The starting design is a 94-residue helical minibinder that lies against bacterial ketosteroid isomerase mainly by way of its second helix.

Target sequence: MTVLDTVVNYLAALGKGDVPAAFALFADDVKWHQPGNNKFSGIKNGSANIGEMIGAMMADTQGSFALAPNGNIMVNGSLVACPVRFSGKKADGSTIDMTGIDLFEVVNGKIQNVWLFSDDQAVEDQFWGK

Starting design: SLRARIRRALAQLRRVLEEALETPDDDEIERLLQRARAYVFRVRALLAAAEKAGEIDPEEAEEIRDELESIIDDARDGLSGRIPRERFDEILGQ

Here is the predicted structure of the unmutated complex.
């Protein structure tokens, strides 16, 4: 299974809400690198912490948070760069609709690291808050 | 523990869905279901992580999946006269 196949399968599973299938593609010691300086920023170690972060993002946006591929998926060796678009609306009416890049490192058919890049980090930081 | 976090997420889901069943305001149902979606995701994510870590055996994992499905099914049935089943499923990502 190629590094591209691993990431495509992960995104497909997430897109249809198949959380067990998506999380099965994480390495046991996966690291998820949230950018910026907001309450979600920093490294999440392991599937449970990643799941809790995503769940908290969904809760903050009352279930409206969405992320999807938004362009060609690109490969360099063990690295896969996926343009994404993400959006959400908080209870106070504030919204985000922003593009970015998710950079995956795949080792032995498992996602080992993910680094997220956001098009306007200051806007995202203000949206999530401290 | 992951098991404790799963039980908390299930309890939160029950509470939000009970609120949806009890509200007299049909416009609130979709907002409450959107909140429930966050807890459904959390239960599934934590359960997947617990299985990977070996902190939950397959029988317990299946019991939790059955409980989650039962909670969702009861809410779908209870709301069927107020929100179409297809819309319920769409909001919860079913």
């Amino acid at each position: 299974m190629t590094v591209l196949d691993t990431v495509v399968n992960y995104l497909a599973a997430l897109g249809k809400g198949d959380v067990p299938a998506a999380f099965a593609l994480f390495a046991d010691d996966v690291k998820w690198h949230q950018p910026g300086n907001n309450k979600f920023s920093g490294i999440k170690n392991g599937s449970a912490n990643i799941g809790e972060m995503i769940g908290a993002m969904m809760a903050d946006t009352q279930g409206s948070f969405a992320l999807a591929p938004n362009g060609n998926i690109m490969v360099n060796g063990s690295l896969v760069a996926c343009p994404v678009r993400f959006s959400g609306k908080k209870a106070d009416g504030s919204t985000i609709d922003m593009t970015g890049i998710d950079l995956f490192e795949v080792v032995n058919g498992k996602i080992q690291n993910v680094w997220l890049f956001s098009d306007d980090q200051a806007v995202e930081d203000q949206f999530w808050g401290k | 523990s992951l098991r404790a976090r799963i039980r908390r997420a299930l309890a939160q889901l029950r509470r939000v869905l009970e609120e949806a069943l009890e509200t007299p305001d049909d416009d609130e149902i979709e907002r409450l279901l959107q909140r429930a979606r966050a807890y459904v995701f959390r239960v599934r994510a934590l359960l997947a992580a617990a299985e990977k870590a070996g902190e939950i055996d397959p029988e317990e994992a299946e019991e939790i999946r059955d409980e989650l499905e039962s909670i969702i099914d009861d809410a779908r049935d209870g709301l069927s006269g107020r929100i179409p089943r297809e819309r319920f499923d769409e909001i919860l990502g079913q």

Every structure and outcome here reflects a computer model's reading of the interface, and none is a laboratory measurement.

Midway along helix 2, the binder's Ala38, Phe41 and Ala45 cover a largely nonpolar patch formed by target Val19, Phe23, Gly51, Ile54, Met58 and Ala59. Earlier in the helix, Gln34 and Arg35 meet the target loop carrying Gln62 and Gly63. At the far end, binder Lys52 pairs with target Asp28, while Arg5 reaches over from helix 1 to form a salt bridge with target Glu52. This design is our first reference, meaning the best design so far, on which each round's substitutions are made.

## Round 1: R35Y+A45M

As a variant of the reference, R35Y+A45M is predicted to be a far weaker binder. Arg35 originally rests on target Gln62, and Ala45 on target Phe23 and Gly51, but the variant cannot be placed reliably. Methionine may be too large for alanine's space, though the tyrosine could also be responsible. Neither is kept.

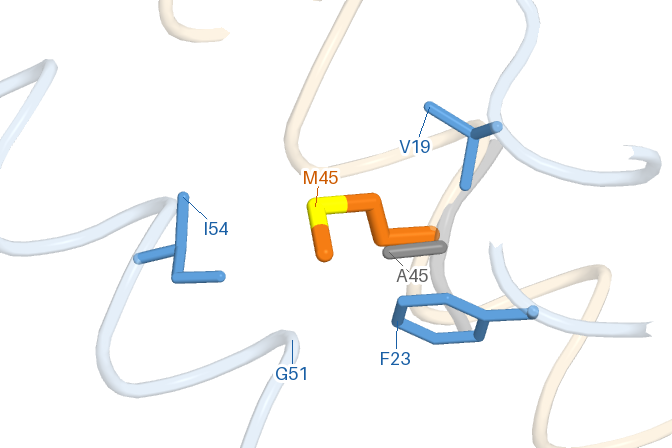
A45M beside target Val19, Phe23, Gly51 and Ile54, with the old side chain gray, the new one orange and target residues blue. Dashes in these pictures mark polar contacts in a single prediction; some don't hold up in repeat predictions, and the text doesn't count them.

## Round 2: F41W

The F41W variant's computed affinity seems lower than the reference's. Tryptophan retains target Val19, Ile54 and Met58, reaches Leu14, and trades packing against Gly51 for a hydrogen bond to its backbone. Despite those additions, the larger ring presumably fits the patch less comfortably, and Phe41 stays.

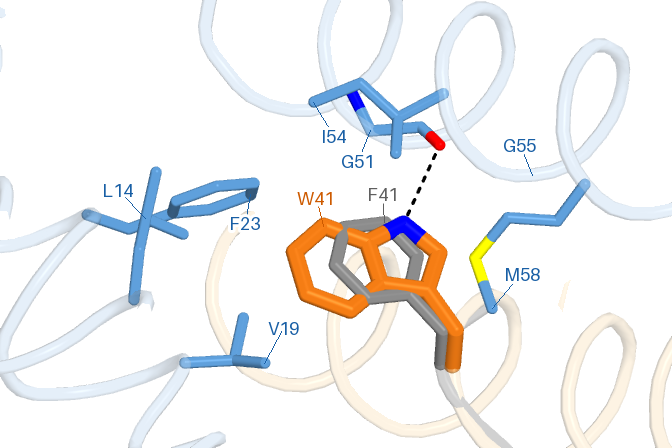
F41W among target Leu14, Val19, Gly51, Ile54 and Met58.

## Round 3: Q34R+G93N

Think of Q34R+G93N as a predicted upgrade to binding. Where Gln34 lies against target Gly63, Arg34 only grazes Gln62 and Gly63. In helix 4, Asn93 brushes target Lys16 and Gly17, whereas glycine has no lasting contact. The benefit may be indirect, since binder Arg37 gains a hydrogen bond to the target's Gly63 backbone. We cannot separate the two substitutions, and both enter the reference.

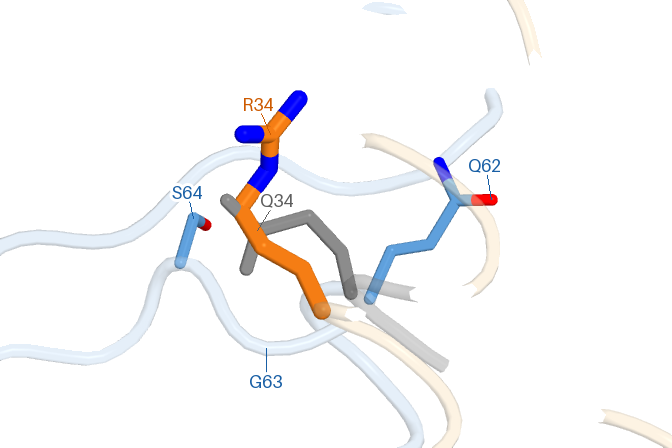
Q34R near target Gln62, Gly63 and Ser64.

## Round 4: R42K+P84D

With R42K+P84D, the binder is expected to hold the target more tightly. Arg42 hydrogen-bonds to the backbone of target Gly55; lysine instead lies against that glycine and forms a salt bridge with target Glu52. Binder position 84, in a loop, makes no steady contact before or after. Lysine offers the more visible explanation, but is not tested alone. Both carry forward.

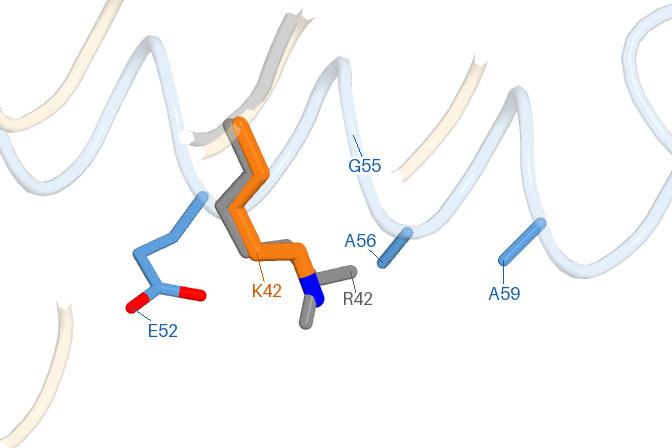
R42K with target Glu52, Gly55, Ala56 and Ala59.

## Round 5: A49H

A49H makes a weaker binder than the reference in the model. Histidine preserves alanine's packing against target Ser47 and Ala48 and adds hydrogen bonds to Ser47 and the Ala48 backbone, while the binder's own Ala48 gains contact with target Phe23. These contacts do not explain the loss. Ala49 is retained.

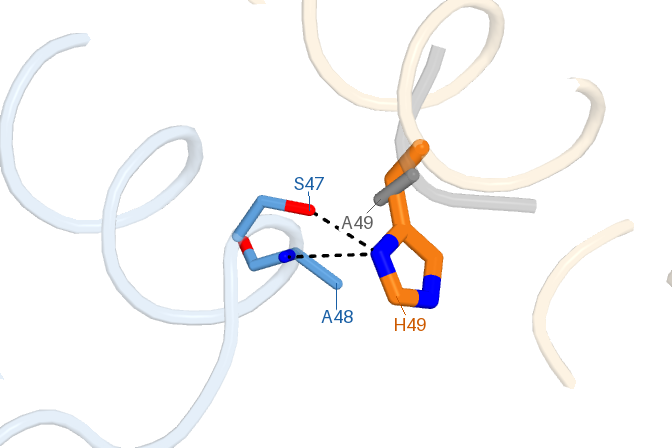
A49H next to target Ser47 and Ala48.

## Round 6: R5Q

Predicted affinity appears far lower for R5Q than for the reference. Arg5 here hydrogen-bonds to target Asn49, besides packing and pairing with Glu52; with glutamine, no dependable binding arrangement emerges. A shorter, neutral side chain cannot supply the salt bridge, which is the likely cost. The reference stands.

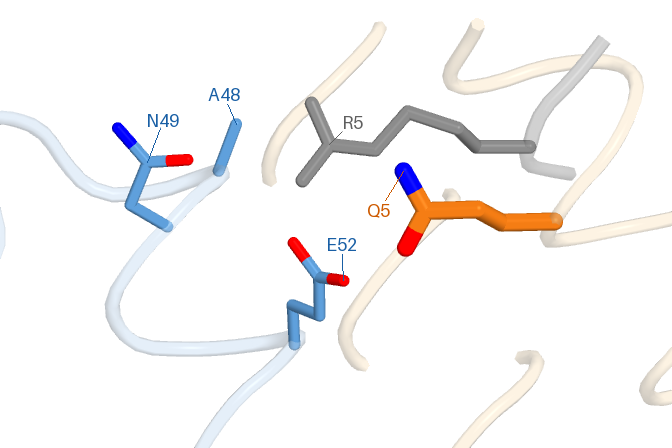
R5Q facing target Ala48, Asn49 and Glu52.

## Round 7: R34T+F41I

R34T+F41I amounts to a large downgrade in modelled binding and is dropped. In the reference, Arg34 merely skims the target, while Phe41 nestles among target Val19, Phe23, Gly51, Ile54 and Met58. The variant's placement is uncertain. Exchanging a broad ring for a smaller, branched side chain is the natural suspect, although threonine may contribute.

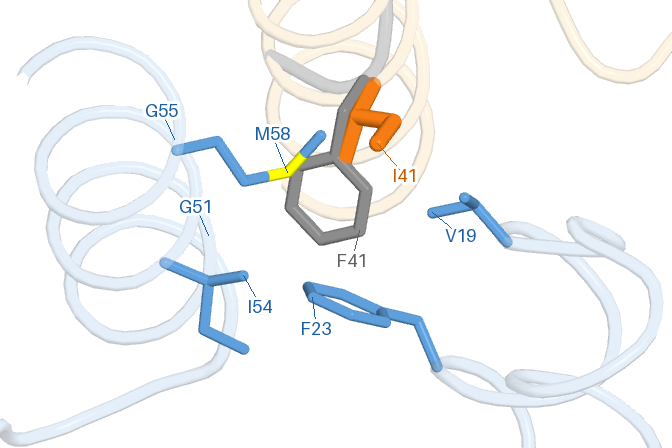
F41I laid onto the earlier design's pose, with target Val19, Phe23, Ile54 and Met58.

## Round 8: R34H

As for R34H, it is predicted to bind more loosely. Histidine, like arginine, makes only glancing contact with target Gln62 and Gly63, so the contacts leave the difference unexplained. Arginine's charge or its greater tendency to form helix might matter. Arg34 remains.

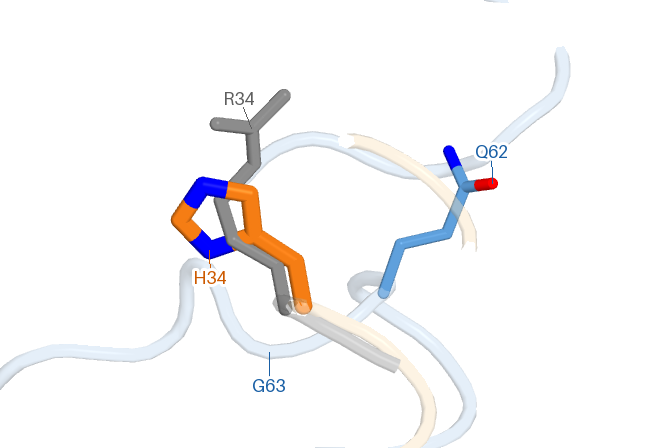
R34H alongside target Gln62 and Gly63.

## Round 9: A38V

The A38V variant is computed to be about as effective a binder as the reference. Valine sits on target Met58 and Ala59, just as alanine does. Binder Leu2 picks up target Ala48, but Arg5 loses its hydrogen bond to target Asn49 and Arg35 leaves target Gln62. The extra bulk seems tolerated without net benefit, so we keep Ala38.

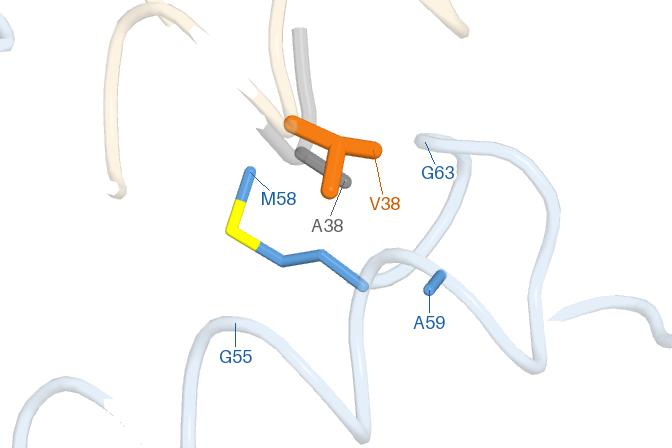
A38V with target Gly55, Met58, Ala59 and Gly63.

## Round 10: K42M

Compared with the reference, K42M appears to have higher affinity in the prediction. Methionine gives up lysine's salt bridge to target Glu52 and lies across both Gly55 and Ala56. Those small residues leave a stretch of target helix exposed, which plausibly suits a flexible nonpolar chain better than a charged one. Met42 joins the reference.

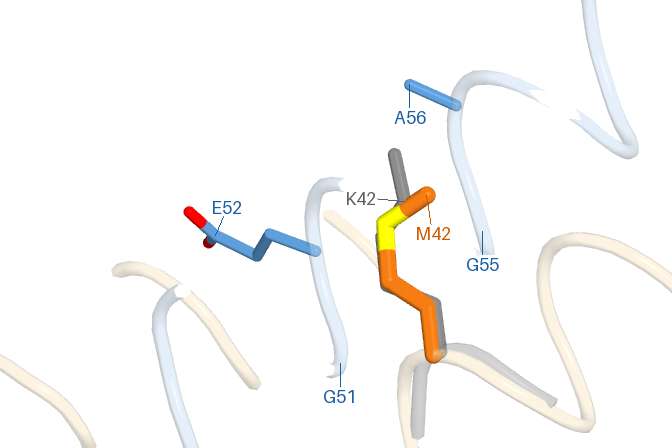
K42M over target Gly51, Glu52, Gly55 and Ala56.

## Round 11: L33I

Count L33I as an upgrade to predicted binding. Neither leucine nor isoleucine touches the target consistently, but binder Arg37, a turn further along, now packs against target Gly63. A change within the binder may be adjusting how helix 2 meets that loop. Ile33 is adopted.

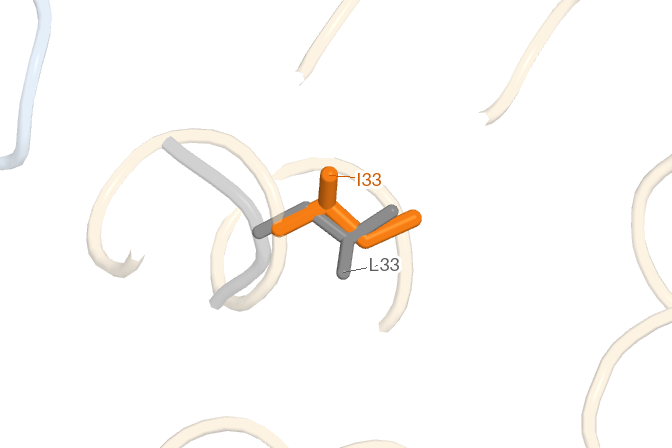
L33I, with no target residue close enough to be drawn.

## Round 12: F41N+A48V

On this binder, F41N+A48V is expected to loosen binding greatly. The model finds no convincing position for the variant. Asparagine puts a small polar group where Phe41 covers the target's nonpolar patch, and valine enlarges binder Ala48, which lightly touches target Pro20 and Phe23. Losing the ring probably matters more, though the pair cannot prove it. Both are discarded.

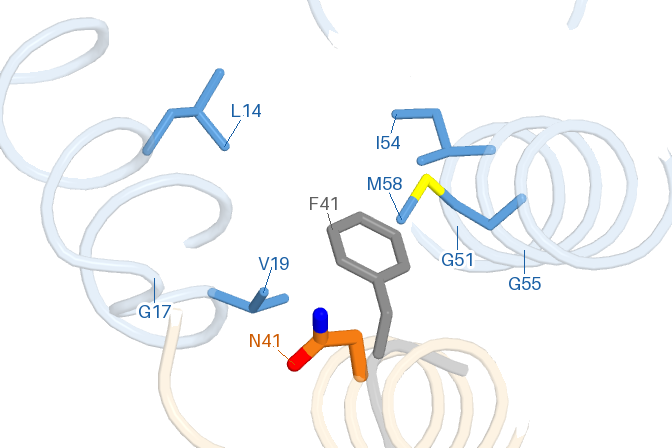
F41N amid target Val19, Gly51, Ile54 and Met58.

## Round 13: R35S+R37Y

Relative to the reference, R35S+R37Y is modelled as a weaker binder. Serine maintains Arg35's contact with target Gln62. Tyrosine leans on target Met58, giving up Arg37's packing and backbone hydrogen bond at Gly63, and binder Ala49 loses target Ser47. Releasing the loop could account for the decline, but serine's share is unknown. Both arginines stay.

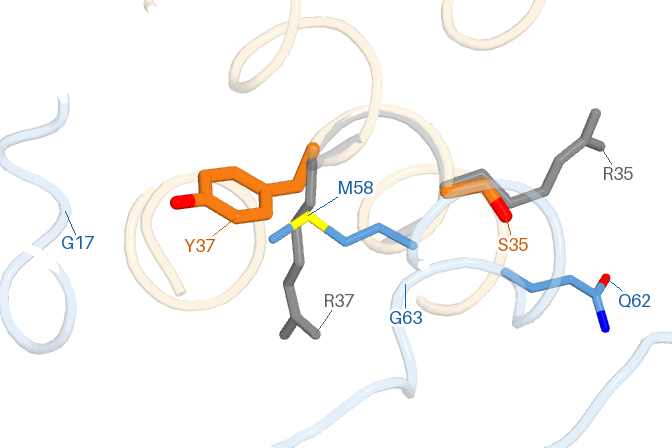
R35S+R37Y near target Met58, Gln62 and Gly63.

## Round 14: R44Y+A45G

The computed affinity of R44Y+A45G looks far lower than the reference's. Arg44 normally lies on target Val19 and Ala45 on target Phe23 and Gly51; the variant has no trustworthy pose. Glycine removes a packing methyl group and tends to destabilize helices, while tyrosine introduces a rigid ring. Either could hurt, and neither is carried forward.

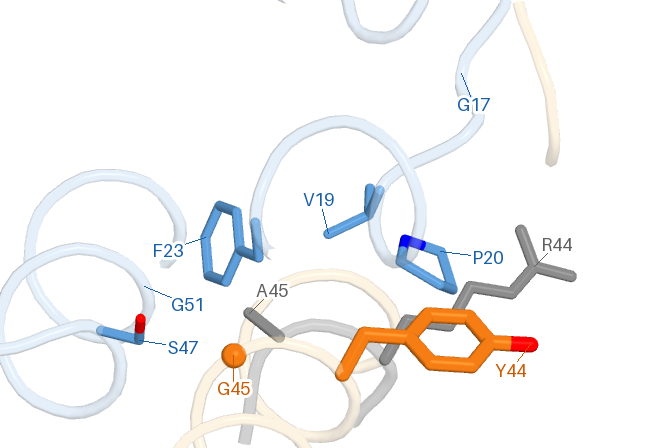
R44Y+A45G beside target Val19, Pro20, Phe23 and Gly51.

## Round 15: A38L+F41Y

Regard A38L+F41Y as a steep predicted downgrade. The complex is too uncertain to assign new contacts. Leucine may crowd target Met58 and Ala59, where alanine and valine both fit, or tyrosine may push a hydroxyl into Phe41's nonpolar surroundings. The reference is unchanged.

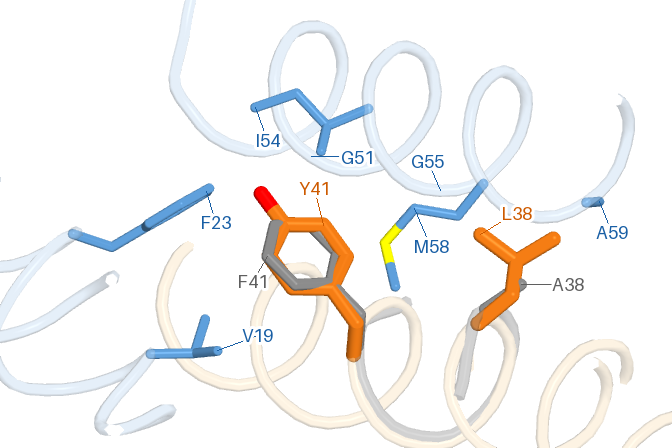
A38L+F41Y laid onto the earlier design's pose, with target Val19, Phe23, Met58 and Ala59.

## Round 16: R5V

With R5V, predicted binding is much looser. Valine has neither the charge to pair with target Glu52 nor a side-chain donor for Asn49, and the binder finds no well-defined seat. Nonpolar packing apparently cannot replace those interactions, so Arg5 is kept.

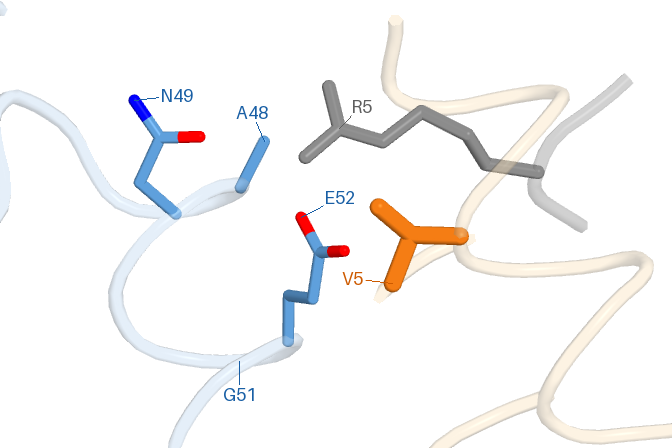
R5V opposite target Ala48, Asn49, Gly51 and Glu52.

## Round 17: R31E+R44T

R31E+R44T is predicted to be roughly as effective a binder as the reference. Glu31 hydrogen-bonds to target Gln62 as Arg31 does, which makes sense because an amide can both donate and accept. Thr44 keeps Arg44's contact with target Val19 and adds Pro20, while binder Phe41 exchanges target Phe23 for Gly55. Both substituted positions seem accommodating, unless opposing effects cancel. The pair is not adopted.

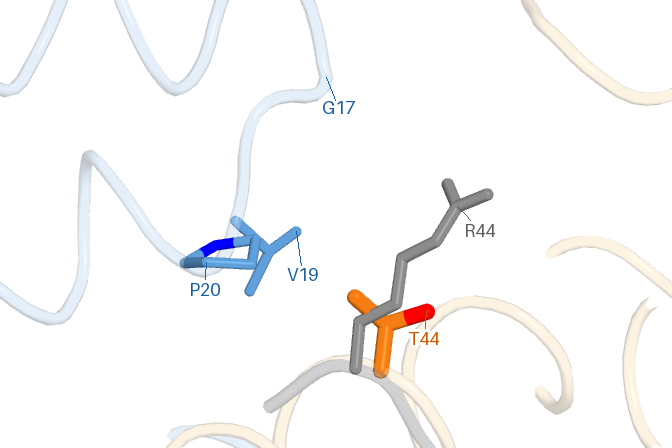
R44T by target Gly17, Val19 and Pro20.

## Round 18: R5N

The R5N variant's modelled affinity seems far below the reference's. Arginine's links to target Asn49 and Glu52 give way to a complex with no reliable geometry. Asparagine, like glutamine and valine, lacks arginine's reach and positive charge, suggesting that polarity alone is insufficient. Arg5 stays.

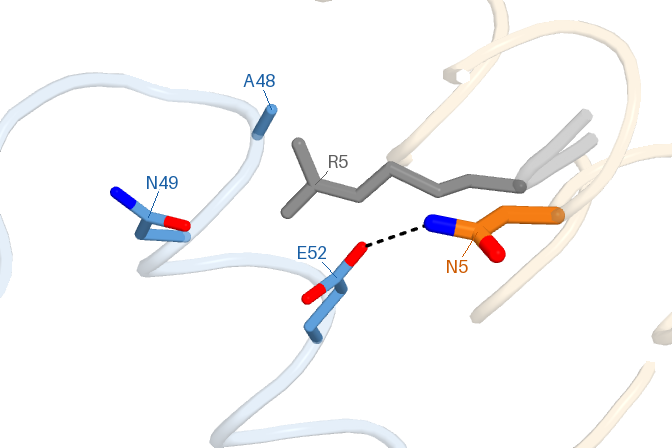
R5N with target Ala48, Asn49 and Glu52.

## The resulting design and what the target favors

The best design carries L33I+Q34R+R42M+P84D+G93N. It is predicted to bind far better than the start, with a confidently modelled interface.

Final design: SLRARIRRALAQLRRVLEEALETPDDDEIERLIRRARAYVFMVRALLAAAEKAGEIDPEEAEEIRDELESIIDDARDGLSGRIDRERFDEILNQ

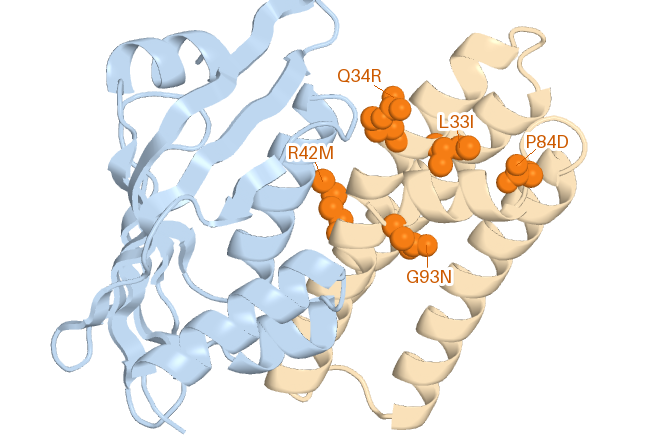
The whole final complex, with the target pale blue, the binder pale orange and side chains that differ from the start as orange spheres.

The predictions favor a helix with a closely fitted nonpolar center. Binder Phe41 covers target Val19, Phe23, Gly51, Ile54 and Met58, with small residues at binder positions 38, 45 and 49 along the same face. Valine is tolerated at 38. At 42, methionine lying over target Gly55 and Ala56 is preferred to a salt-bridging lysine.

Around that center, they favor long polar side chains. The clearest case is binder Arg5, which engages target Glu52 and Asn49. Arg37 holds the target's Gly63 backbone, and nearby Ile33 and Arg34 outperform leucine and histidine respectively, despite little or no direct contact. Binder Lys52 meets target Asp28 and the Phe26 backbone, and Leu46 rests on target Ala48 and Glu52, though neither position is tested.

The predictions argue against shorter, neutral residues at binder position 5, tryptophan at 41 and histidine at 49. Other replacements of Phe41, and those of Ala45, also fare poorly, but are seen only in pairs. An added hydrogen bond is no guarantee of improvement: on this surface, a side chain's size and fit appear to count at least as much.